Changing a Nanobody's Contacts with Thioredoxin

The target is thioredoxin.

Target sequence: MLLKTQSMPIEIVKIHSAEEFKQLKSDYSEKILIIDFWAVWCSPCMMFAPVFEKLQKELYKEFIFVKVNVDEVGAIAQEYRITGIPTTLFIKNDKVIHKVVGAVNEDHLRRVLEKLRSFT

Starting nanobody sequence: QVQLQESGGGSVQAGGSLKLSCAASGRTSGIALMGWFRQAPGQDREFVATITIGGFTVYADSVKGRFTISRDNAKNTGYLQMNSLKPEDTAVYYCAASGPGYDLTGDDWDYWGQGTQVTVSS

Backbone model:
Amino acid sequence: MLLKTQSMPIEIVKIHSAEEFKQLKSDYSEKILIIDFWAVWCSPCMMFAPVFEKLQKELYKEFIFVKVNVDEVGAIAQEYRITGIPTTLFIKNDKVIHKVVGAVNEDHLRRVLEKLRSFT
Amino acid sequence: QVQLQESGGGSVQAGGSLKLSCAASGRTSGIALMGWFRQAPGQDREFVATITIGGFTVYADSVKGRFTISRDNAKNTGYLQMNSLKPEDTAVYYCAASGPGYDLTGDDWDYWGQGTQVTVSS
């Protein structure tokens, strides 16, 4: 019997093209993708980044943490109708299952993730 | 300090087109966001469109498909191409630069132009 071993990314996945994003969704379709939409000029994004990084280091075995710079890959942000940043999008099976707008604190993001575990 | 100067306003019949320009001068390095807002008499200022330095755009629902925002970063100039104009588009149009925190459609911007009148007649 051949056992499938799917290696979870150890680091935050940084998306640089629509093609990379499509491949990531295909490779990890049954996992929850947690996507930070951001830009270099966005001060609230800079304040949110440490929260996102901390949770990724704790939870990378369970969730896929992804960053999309809206100025690099605007097509992805437009597909999901992003009108503010930072925005955290939660995707499973190519469907948006939750969305958080703004730089939220760690406790808020943990509560969201706890609720989303019922989808797994 | 940044100064913004709008141009290209005027009068046009319904169904017509106008192109607005917004020239930025002064300390223009670091302008990440450019936007257009409008205000009709007796009304609050209304978001129209935003463009980021990387070309990501957001539009108000009322103008989607009719208006196109663009920018020329080398010239520090933003543009608003307005097609299929309606009498309801009559307003003073304001250019804005720098921009809001997380809400690209919000009205908390660092710099504002003085406005240019657009009048659309039946």
């Amino acid at each position: 019997m051949l056992l499938k071993t799917q290696s979870m990314p150890i680091e935050i996945v940084k998306i640089h093209s629509a093609e990379e994003f499509k491949q990531l969704k295909s490779d990890y379709s049954e996992k929850i993708l947690i996507i930070d939409f951001w830009a270099v000029w966005c001060s609230p994004c800079m304040m949110f980044a440490p929260v996102f990084e901390k949770l990724q280091k704790e939870l990378y075995k369970e969730f896929i943490f992804v960053k999309v710079n809206v100025d690099e890959v605007g097509a992805i942000a437009q597909e999901y109708r992003i009108t503010g940043i930072p925005t955290t999008l939660f995707i499973k099976n190519d469907k948006v299952i939750h969305k958080v707008v703004g730089a939220v604190n760690e406790d808020h993001l943990r509560r969201v993730l706890e609720k989303l575990r019922s989808f797994t | 300090q940044v100064q913004l100067q709008e141009s290209g306003g005027g009068s046009v019949q319904a169904g017509g087109s106008l192109k607005l320009s917004c020239a930025a001068s002064g300390r223009t390095s670091g302008i990440a966001l450019m936007g257009w807002f409008r205000q009709a008499p007796g009304q609050d200022r209304e978001f129209v469109a935003t463009i980021t330095i990387g070309g990501f755009t957001v539009y108000a629902d009322s103008v989607k498909g009719r208006f196109t925002i663009s920018r020329d970063n080398a010239k520090n100039t933003g543009y608003l191409q307005m097609n299929s104009l309606k009498p309801e588009d009559t307003a003073v149009y304001y250019c804005a630069a720098s921009g809001p925190g997380y809400d690209l459609t919000g009205d908390d911007w660092d710099y504002w132009g003085q406005g240019t009148q657009v009048t659309v007649s039946s």

Every structure below, and every gain or loss in binding, is a computed estimate, not a laboratory measurement.

1. The first mutant carries Leu33Trp + Phe56Val, with residues counted straight along each chain. In the template, here the starting nanobody, Leu33 sits in CDR1, the first of the three variable loops, and packs against the target's Trp41. Phe56, in CDR2, rests on the target's Val70, Gly74, Ala77 and Gln78. After Leu33Trp + Phe56Val, the binder is predicted to hold on to the target far more loosely than the template does. The model finds no dependable placement for either new side chain. Valine offers less surface than phenylalanine for covering that patch, which may contribute, but the pair cannot show which change matters more. The template stays as it was.

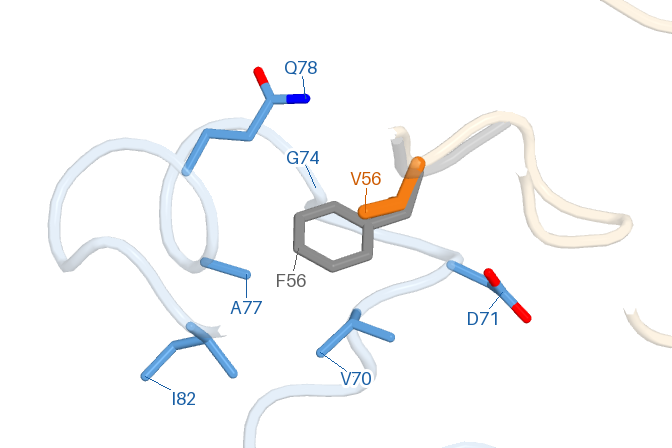
Close-up of Phe56Val laid onto the template's pose, with the old side chain gray, the new one orange and the target's residues, including Val70, Gly74, Ala77 and Gln78, blue. Dashes in these pictures mark polar contacts in a single prediction; only those that persist from model to model count as bonds in the text.

2. The next change is Leu104Glu, in CDR3. Leu104 packs on the target's Thr83 and shares a backbone-to-backbone hydrogen bond with it. It is Leu104Glu alone that is being evaluated, and the resulting mutant is predicted to be a far looser binder of the target than the template. No trustworthy position emerges for Glu104, so its contacts cannot be read. A likely reason is that glutamate brings a negative charge to a spot where an apolar side chain had been packing. The starting nanobody remains the template.

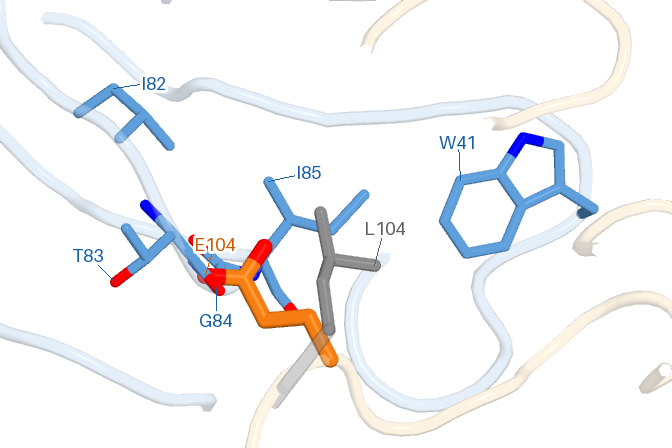
Close-up of Leu104Glu laid onto the template's pose, near the target's Trp41, Ile82, Thr83, Gly84 and Ile85.

3. This mutant combines Gly54Ser + Phe56Asp, both in CDR2. Gly54 only grazes the target's Asp71, while Phe56 covers Val70, Gly74, Ala77 and Gln78. Flag Gly54Ser + Phe56Asp as probably far looser than the template, according to the prediction. Neither new residue is placed with any certainty. Aspartate is small and charged, so it probably suits this largely apolar patch poorly, but the share owed to Ser54 cannot be separated out. The template is unchanged.

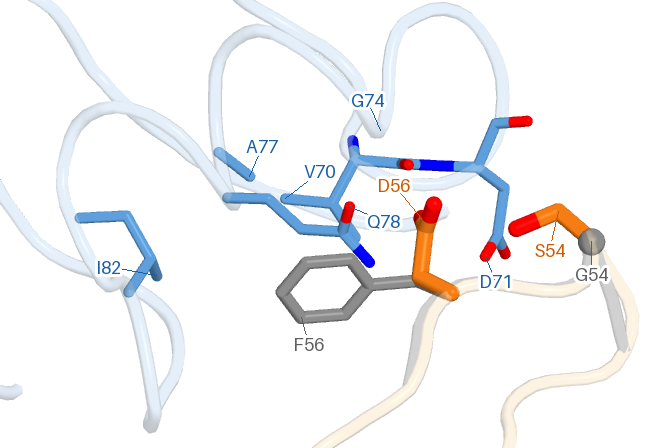
Close-up of Gly54Ser + Phe56Asp laid onto the template's pose, with the target's Val70, Asp71, Gly74, Ala77, Gln78 and Ile82.

4. Two CDR3 residues change together here: Tyr102Leu + Leu104Tyr. Tyr102 packs on the target's Val101 and shares a backbone-to-backbone hydrogen bond with the target's Ile85. Leu104 has the same kind of bond with Thr83 and packs on it. After Tyr102Leu + Leu104Tyr, the binder is expected to hold on to the target far more loosely than the template does. The model cannot settle where Leu102 and Tyr104 go. With both positions altered at once, the result does not say whether one of them, or only the combination, is at fault. The template carries on unaltered.

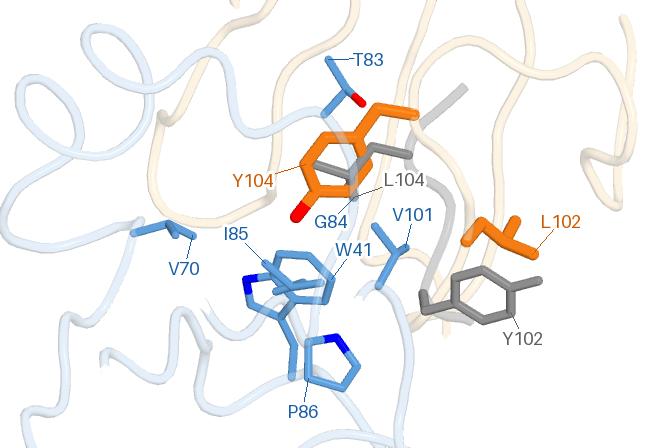
Close-up of Tyr102Leu + Leu104Tyr, with the target's Trp41, Val70, Thr83, Gly84, Ile85, Pro86 and Val101.

5. Tyr102Phe is a much smaller edit, removing one hydroxyl group and keeping the aromatic ring. The old Tyr102 packs on the target's Val101 and pairs, backbone to backbone, with Ile85. It is Tyr102Phe that is being evaluated, and the resulting mutant is predicted to be a far looser binder of the target than the template. Phe102 has no reliable placement. The missing hydroxyl is the only chemical difference, yet none of the template's listed contacts depends on it, so the contacts do not explain the size of this loss. The starting nanobody is still the template.

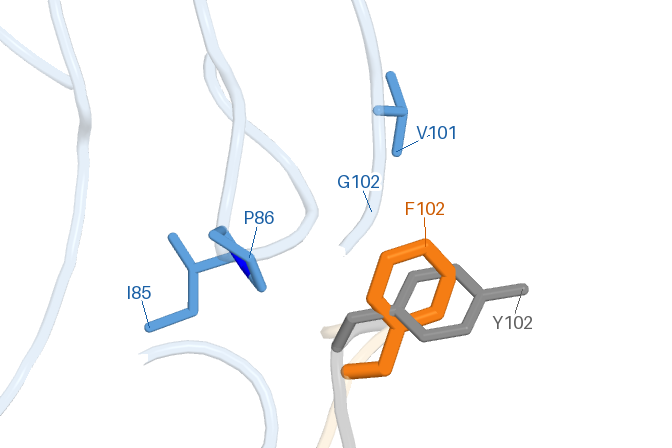
Close-up of Tyr102Phe, with the target's Ile85, Pro86, Val101 and Gly102.

6. This mutant brings Pro100Leu + Leu104Phe, both in CDR3. Pro100 has no steady contact with the target. Leu104 packs on Thr83 and bonds to it through the backbone. Flag Pro100Leu + Leu104Phe as probably tighter than the template, by a plain margin in the prediction. Phe104 keeps the backbone bond to Thr83 and now packs on Trp41, Thr83, Gly84 and Ile85. Leu100 merely brushes Ser43, and the binder's Val58 gives up its packing on Thr83. The larger, aromatic side chain at 104 probably helps by covering more of the target, though the two changes were not tested apart. Both are carried forward into the new template.

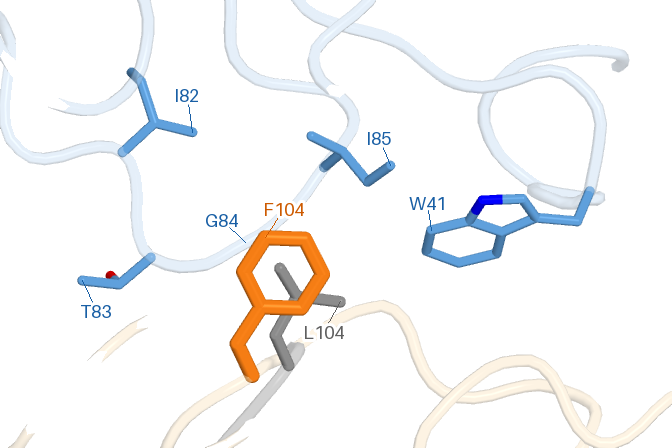
Close-up of Leu104Phe, with the target's Trp41, Ile82, Thr83, Gly84 and Ile85.

7. Phe56Val now appears on its own, in the new template. Phe56 still rests on the target's Val70, Gly74, Ala77 and Gln78. After Phe56Val, the binder is predicted to hold on to the target far more loosely than the template does. Val56 cannot be placed with confidence. Valine is apolar too, so polarity is not the issue; the likelier problem is its smaller size and the loss of the aromatic ring. Phe56 stays in the template.

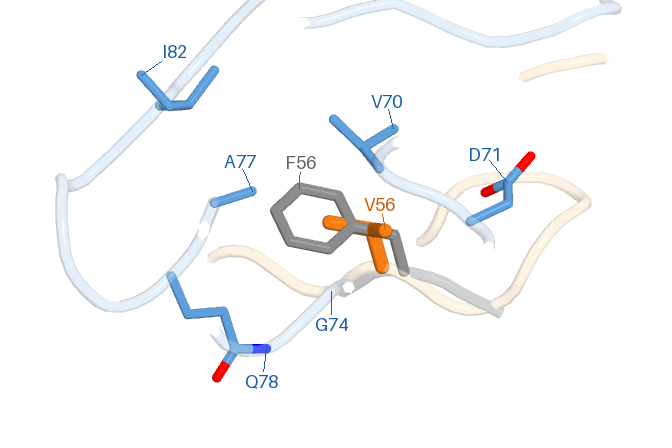
Close-up of Phe56Val, with the target's Val70, Asp71, Gly74, Ala77, Gln78 and Ile82.

8. Gly54Pro changes the CDR2 residue that only grazes the target's Asp71. It is Gly54Pro that is being evaluated, and the resulting mutant is predicted to be a far looser binder of the target than the template. The model gives no clear position for Pro54. So slight a contact cannot account for so large a loss. Proline is much more rigid than glycine, so the change may disturb the loop itself, although the contacts do not show this. Gly54 is kept.

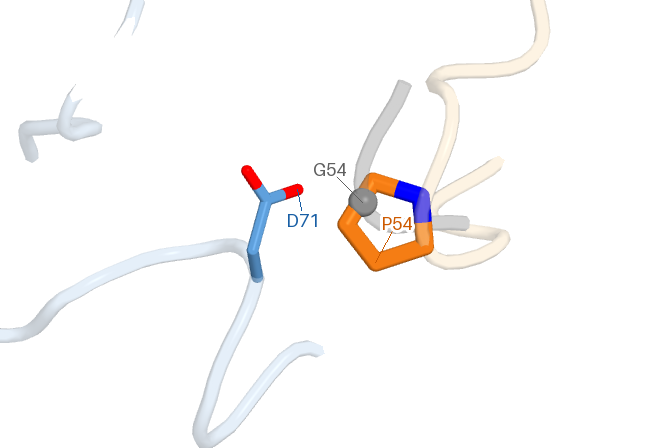
Close-up of Gly54Pro, with the target's Asp71.

9. Phe56Asp is tried alone. The residue it replaces covers Val70, Gly74, Ala77 and Gln78 on the target. Flag Phe56Asp as probably far looser than the template, again as a prediction. Asp56 has no dependable placement. The likely reason is that a short, charged side chain cannot replace a broad aromatic one on a mostly apolar patch. In this template, the single change is enough for a large predicted loss. The template does not move.

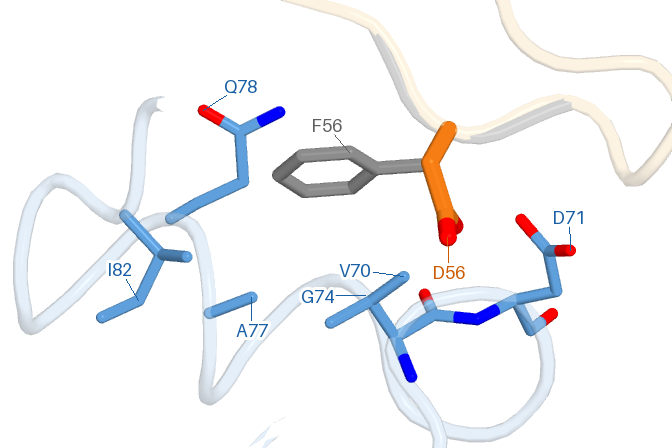
Close-up of Phe56Asp laid onto the template's pose, with the target's Val70, Asp71, Gly74, Ala77, Gln78 and Ile82.

10. Tyr102Thr returns to CDR3. In the current template, Tyr102 packs on the target's Pro44 and shares a backbone-to-backbone hydrogen bond with Ile85. After Tyr102Thr, the binder is predicted to hold on to the target more tightly than the template does, by a plain margin. Thr102 keeps both contacts, and the neighboring binder residue, Gly101, gains a backbone-to-backbone bond with Ile85. That extra bond may be part of the benefit. Threonine is smaller than tyrosine but also carries a hydroxyl, so a large aromatic ring does not seem to be required here. Thr102 joins the template.

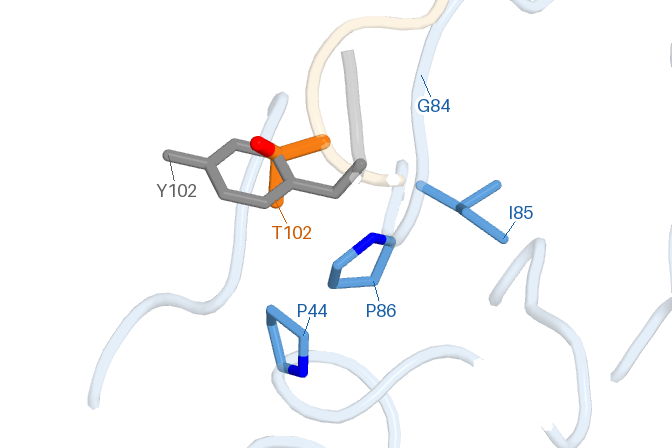
Close-up of Tyr102Thr, with the target's Pro44, Gly84, Ile85 and Pro86.

11. Next comes Gly101Tyr. Gly101 is the binder residue that has just gained a backbone-to-backbone hydrogen bond with the target's Ile85. It is Gly101Tyr that is being evaluated, and the resulting mutant is predicted to be a far looser binder of the target than the template. Tyr101 loses that bond and only skims Trp41 in return. Glycine has no side chain, so the likely trouble is the bulk of tyrosine at a place where the backbone lies close to the target. Gly101 stays.

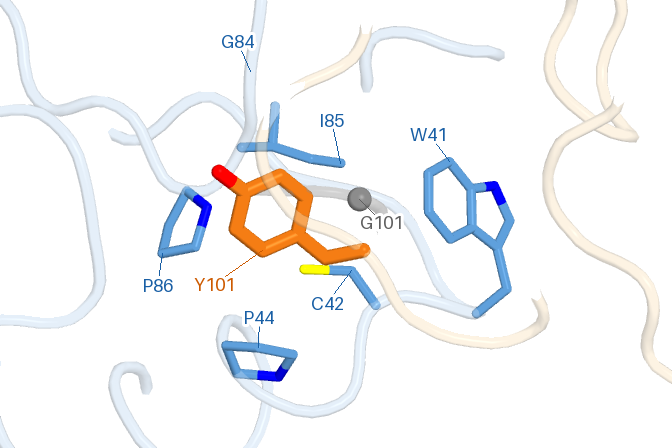
Close-up of Gly101Tyr, with the target's Trp41, Cys42, Pro44, Gly84, Ile85 and Pro86.

12. Ala32Val + Leu33Asp alters two neighbors in CDR1, both of which pack on the target's Trp41. Flag Ala32Val + Leu33Asp as probably far looser than the template in the model's estimate. Neither Val32 nor Asp33 settles into a position that can be trusted. Aspartate puts a negative charge where an apolar side chain had met a large aromatic one, which is a plausible cause, but Val32 was not tested separately. Both original residues remain in the template.

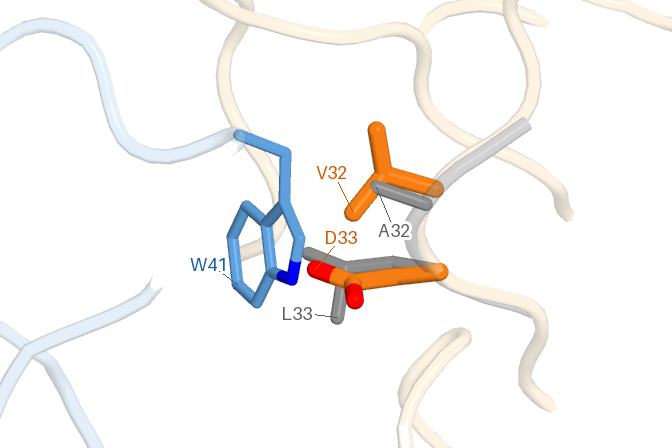
Close-up of Ala32Val + Leu33Asp laid onto the template's pose, with the target's Trp41.

13. Leu100Asn revisits a CDR3 position where the template's leucine makes no steady contact with the target. After Leu100Asn, the binder is predicted to hold on to the target more tightly than the template does, and the margin is again plain. Asn100 makes no steady contact either, and Gly101 loses its backbone bond with Ile85. The contacts therefore do not explain the gain. One possibility is that a polar side chain is better suited than leucine to a position that does not pack on the target. Asn100 enters the template.

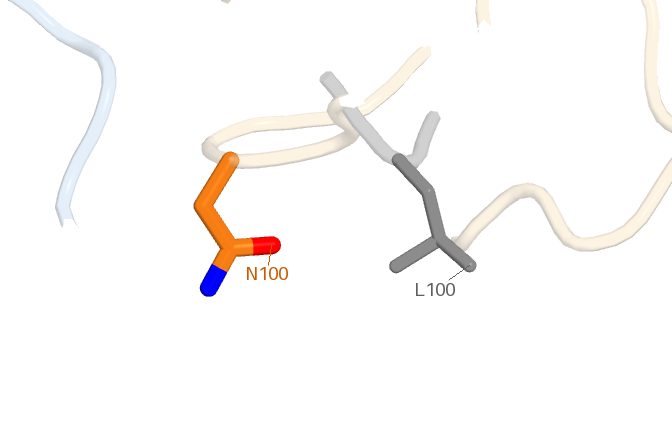
Close-up of Leu100Asn, with the old binder laid onto the new pose and no target residue close enough to be drawn.

14. Gly54Val + Phe56Ile changes CDR2 twice. Gly54 touches Asp71 only lightly, and Phe56 now packs on the target's Gly74, Ala77 and Gln78. It is Gly54Val + Phe56Ile that is being evaluated, and the resulting mutant is predicted to be a far looser binder of the target than the template. The model places neither Val54 nor Ile56 reliably. Isoleucine is apolar but not aromatic, so it may cover the patch less well than phenylalanine; Val54 could also contribute. The template keeps Gly54 and Phe56.

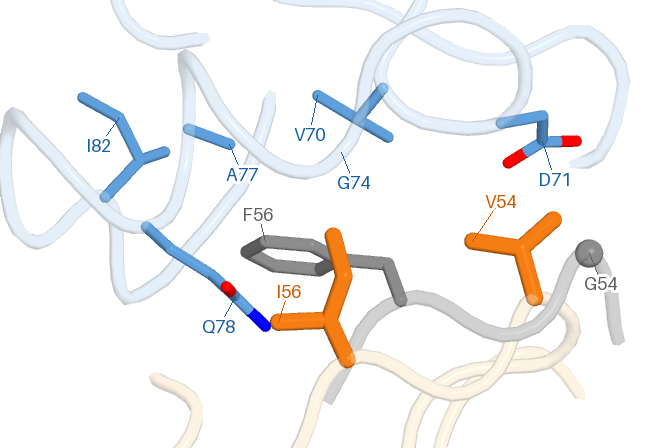
Close-up of Gly54Val + Phe56Ile, with the target's Val70, Asp71, Gly74, Ala77, Gln78 and Ile82.

15. Gly54Asn + Asp103Gln spans two loops. Gly54, in CDR2, grazes Asp71, and Asp103, in CDR3, lightly touches the target's Thr83 and Gly84. Flag Gly54Asn + Asp103Gln as probably looser than the template, a plain predicted loss. Yet Asn54 packs on Asp71 and hydrogen-bonds to it, while Gln103 makes light contact with Thr83, Gly84, Ile85 and Val101. The side chain of the binder's Thr102 also bonds to the backbone of Ile85 and packs on that residue. These added contacts do not explain the loss, and neither change can be singled out. The template stands.

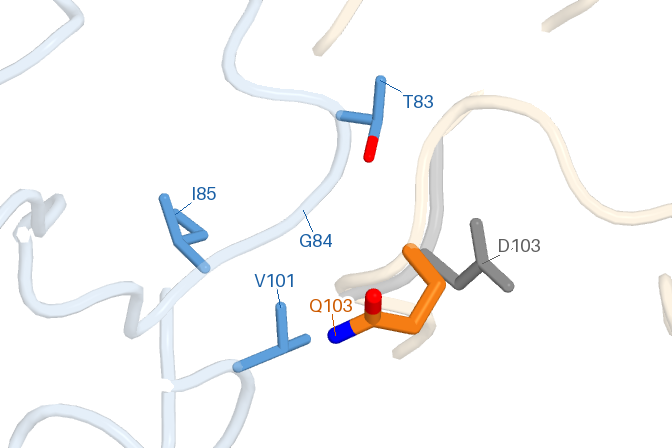
Close-up of Asp103Gln, with the target's Thr83, Gly84, Ile85 and Val101.

16. Gly54Lys + Phe56Tyr again pairs the residue that grazes Asp71 with the one that packs on Gly74, Ala77 and Gln78. After Gly54Lys + Phe56Tyr, the binder is predicted to hold on to the target more loosely than the template does, by a plain margin. Tyr56 retains the old packing, and its side chain adds hydrogen bonds to the backbone of Ala77 and Ile82. Lys54 packs on Asp71, a pairing of opposite charges. On paper the contacts look richer, so they do not account for the loss, and the two changes remain entangled. Neither is carried forward.

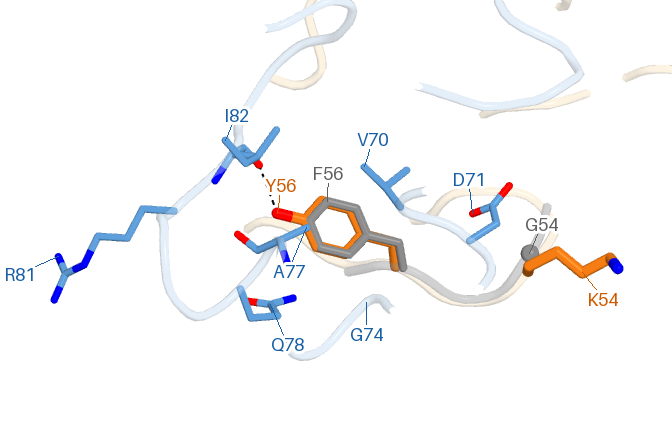
Close-up of Gly54Lys + Phe56Tyr, with the target's Val70, Asp71, Gly74, Ala77, Gln78, Arg81 and Ile82.

The best design overall is the mutant from paragraph 13, which differs from the starting nanobody by Pro100Asn + Tyr102Thr + Leu104Phe. It is predicted to bind far more tightly than the start, and the model places its interface with confidence.

Final nanobody sequence: QVQLQESGGGSVQAGGSLKLSCAASGRTSGIALMGWFRQAPGQDREFVATITIGGFTVYADSVKGRFTISRDNAKNTGYLQMNSLKPEDTAVYYCAASGNGTDFTGDDWDYWGQGTQVTVSS

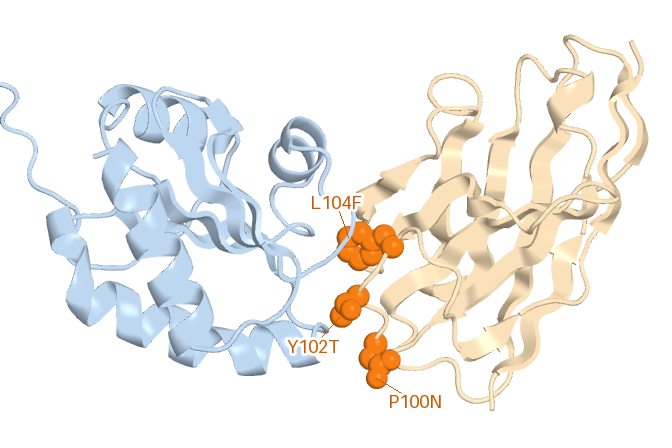
The whole final complex, with the target pale blue, the binder pale orange, and the side chains that differ from the start shown as orange spheres.

What this target wants from a binder

The predictions favor an interface built around the target's Trp41, with apolar or aromatic side chains gathered on it. Ala32 and Leu33 of the binder supply part of this, and Phe104 adds to it while reaching Thr83, Gly84 and Ile85. At 104, glutamate alone is predicted to be very costly. Phenylalanine looks favorable, although it arrived together with a change at 100. Acidic residues are also best avoided at 33, with less certainty, because Leu33Asp was tested only beside Ala32Val.

The second anchor is Phe56, over the target's Gly74, Ala77 and Gln78. This position seems to need a broad aromatic side chain: valine and aspartate each fail badly in the predictions when tried alone. Isoleucine and tyrosine also accompany losses, but each came with a change at 54.

Around the target's Ile85, the predictions favor threonine at 102 and a bare glycine at 101, where tyrosine is predicted to do great harm. Position 100 makes no steady contact, and asparagine is favored there over leucine. Gly54 is best left alone: proline by itself is predicted to be very damaging, and every other replacement came in a losing pair. Thr52, Thr57 and Thr105 also touch the target in the final model, but they were never varied, so their importance remains open.

A last caution concerns counting contacts. Several mutants gain hydrogen bonds or packing and are still predicted to bind less well, so a new contact is a reason to test a change, not proof that it helps.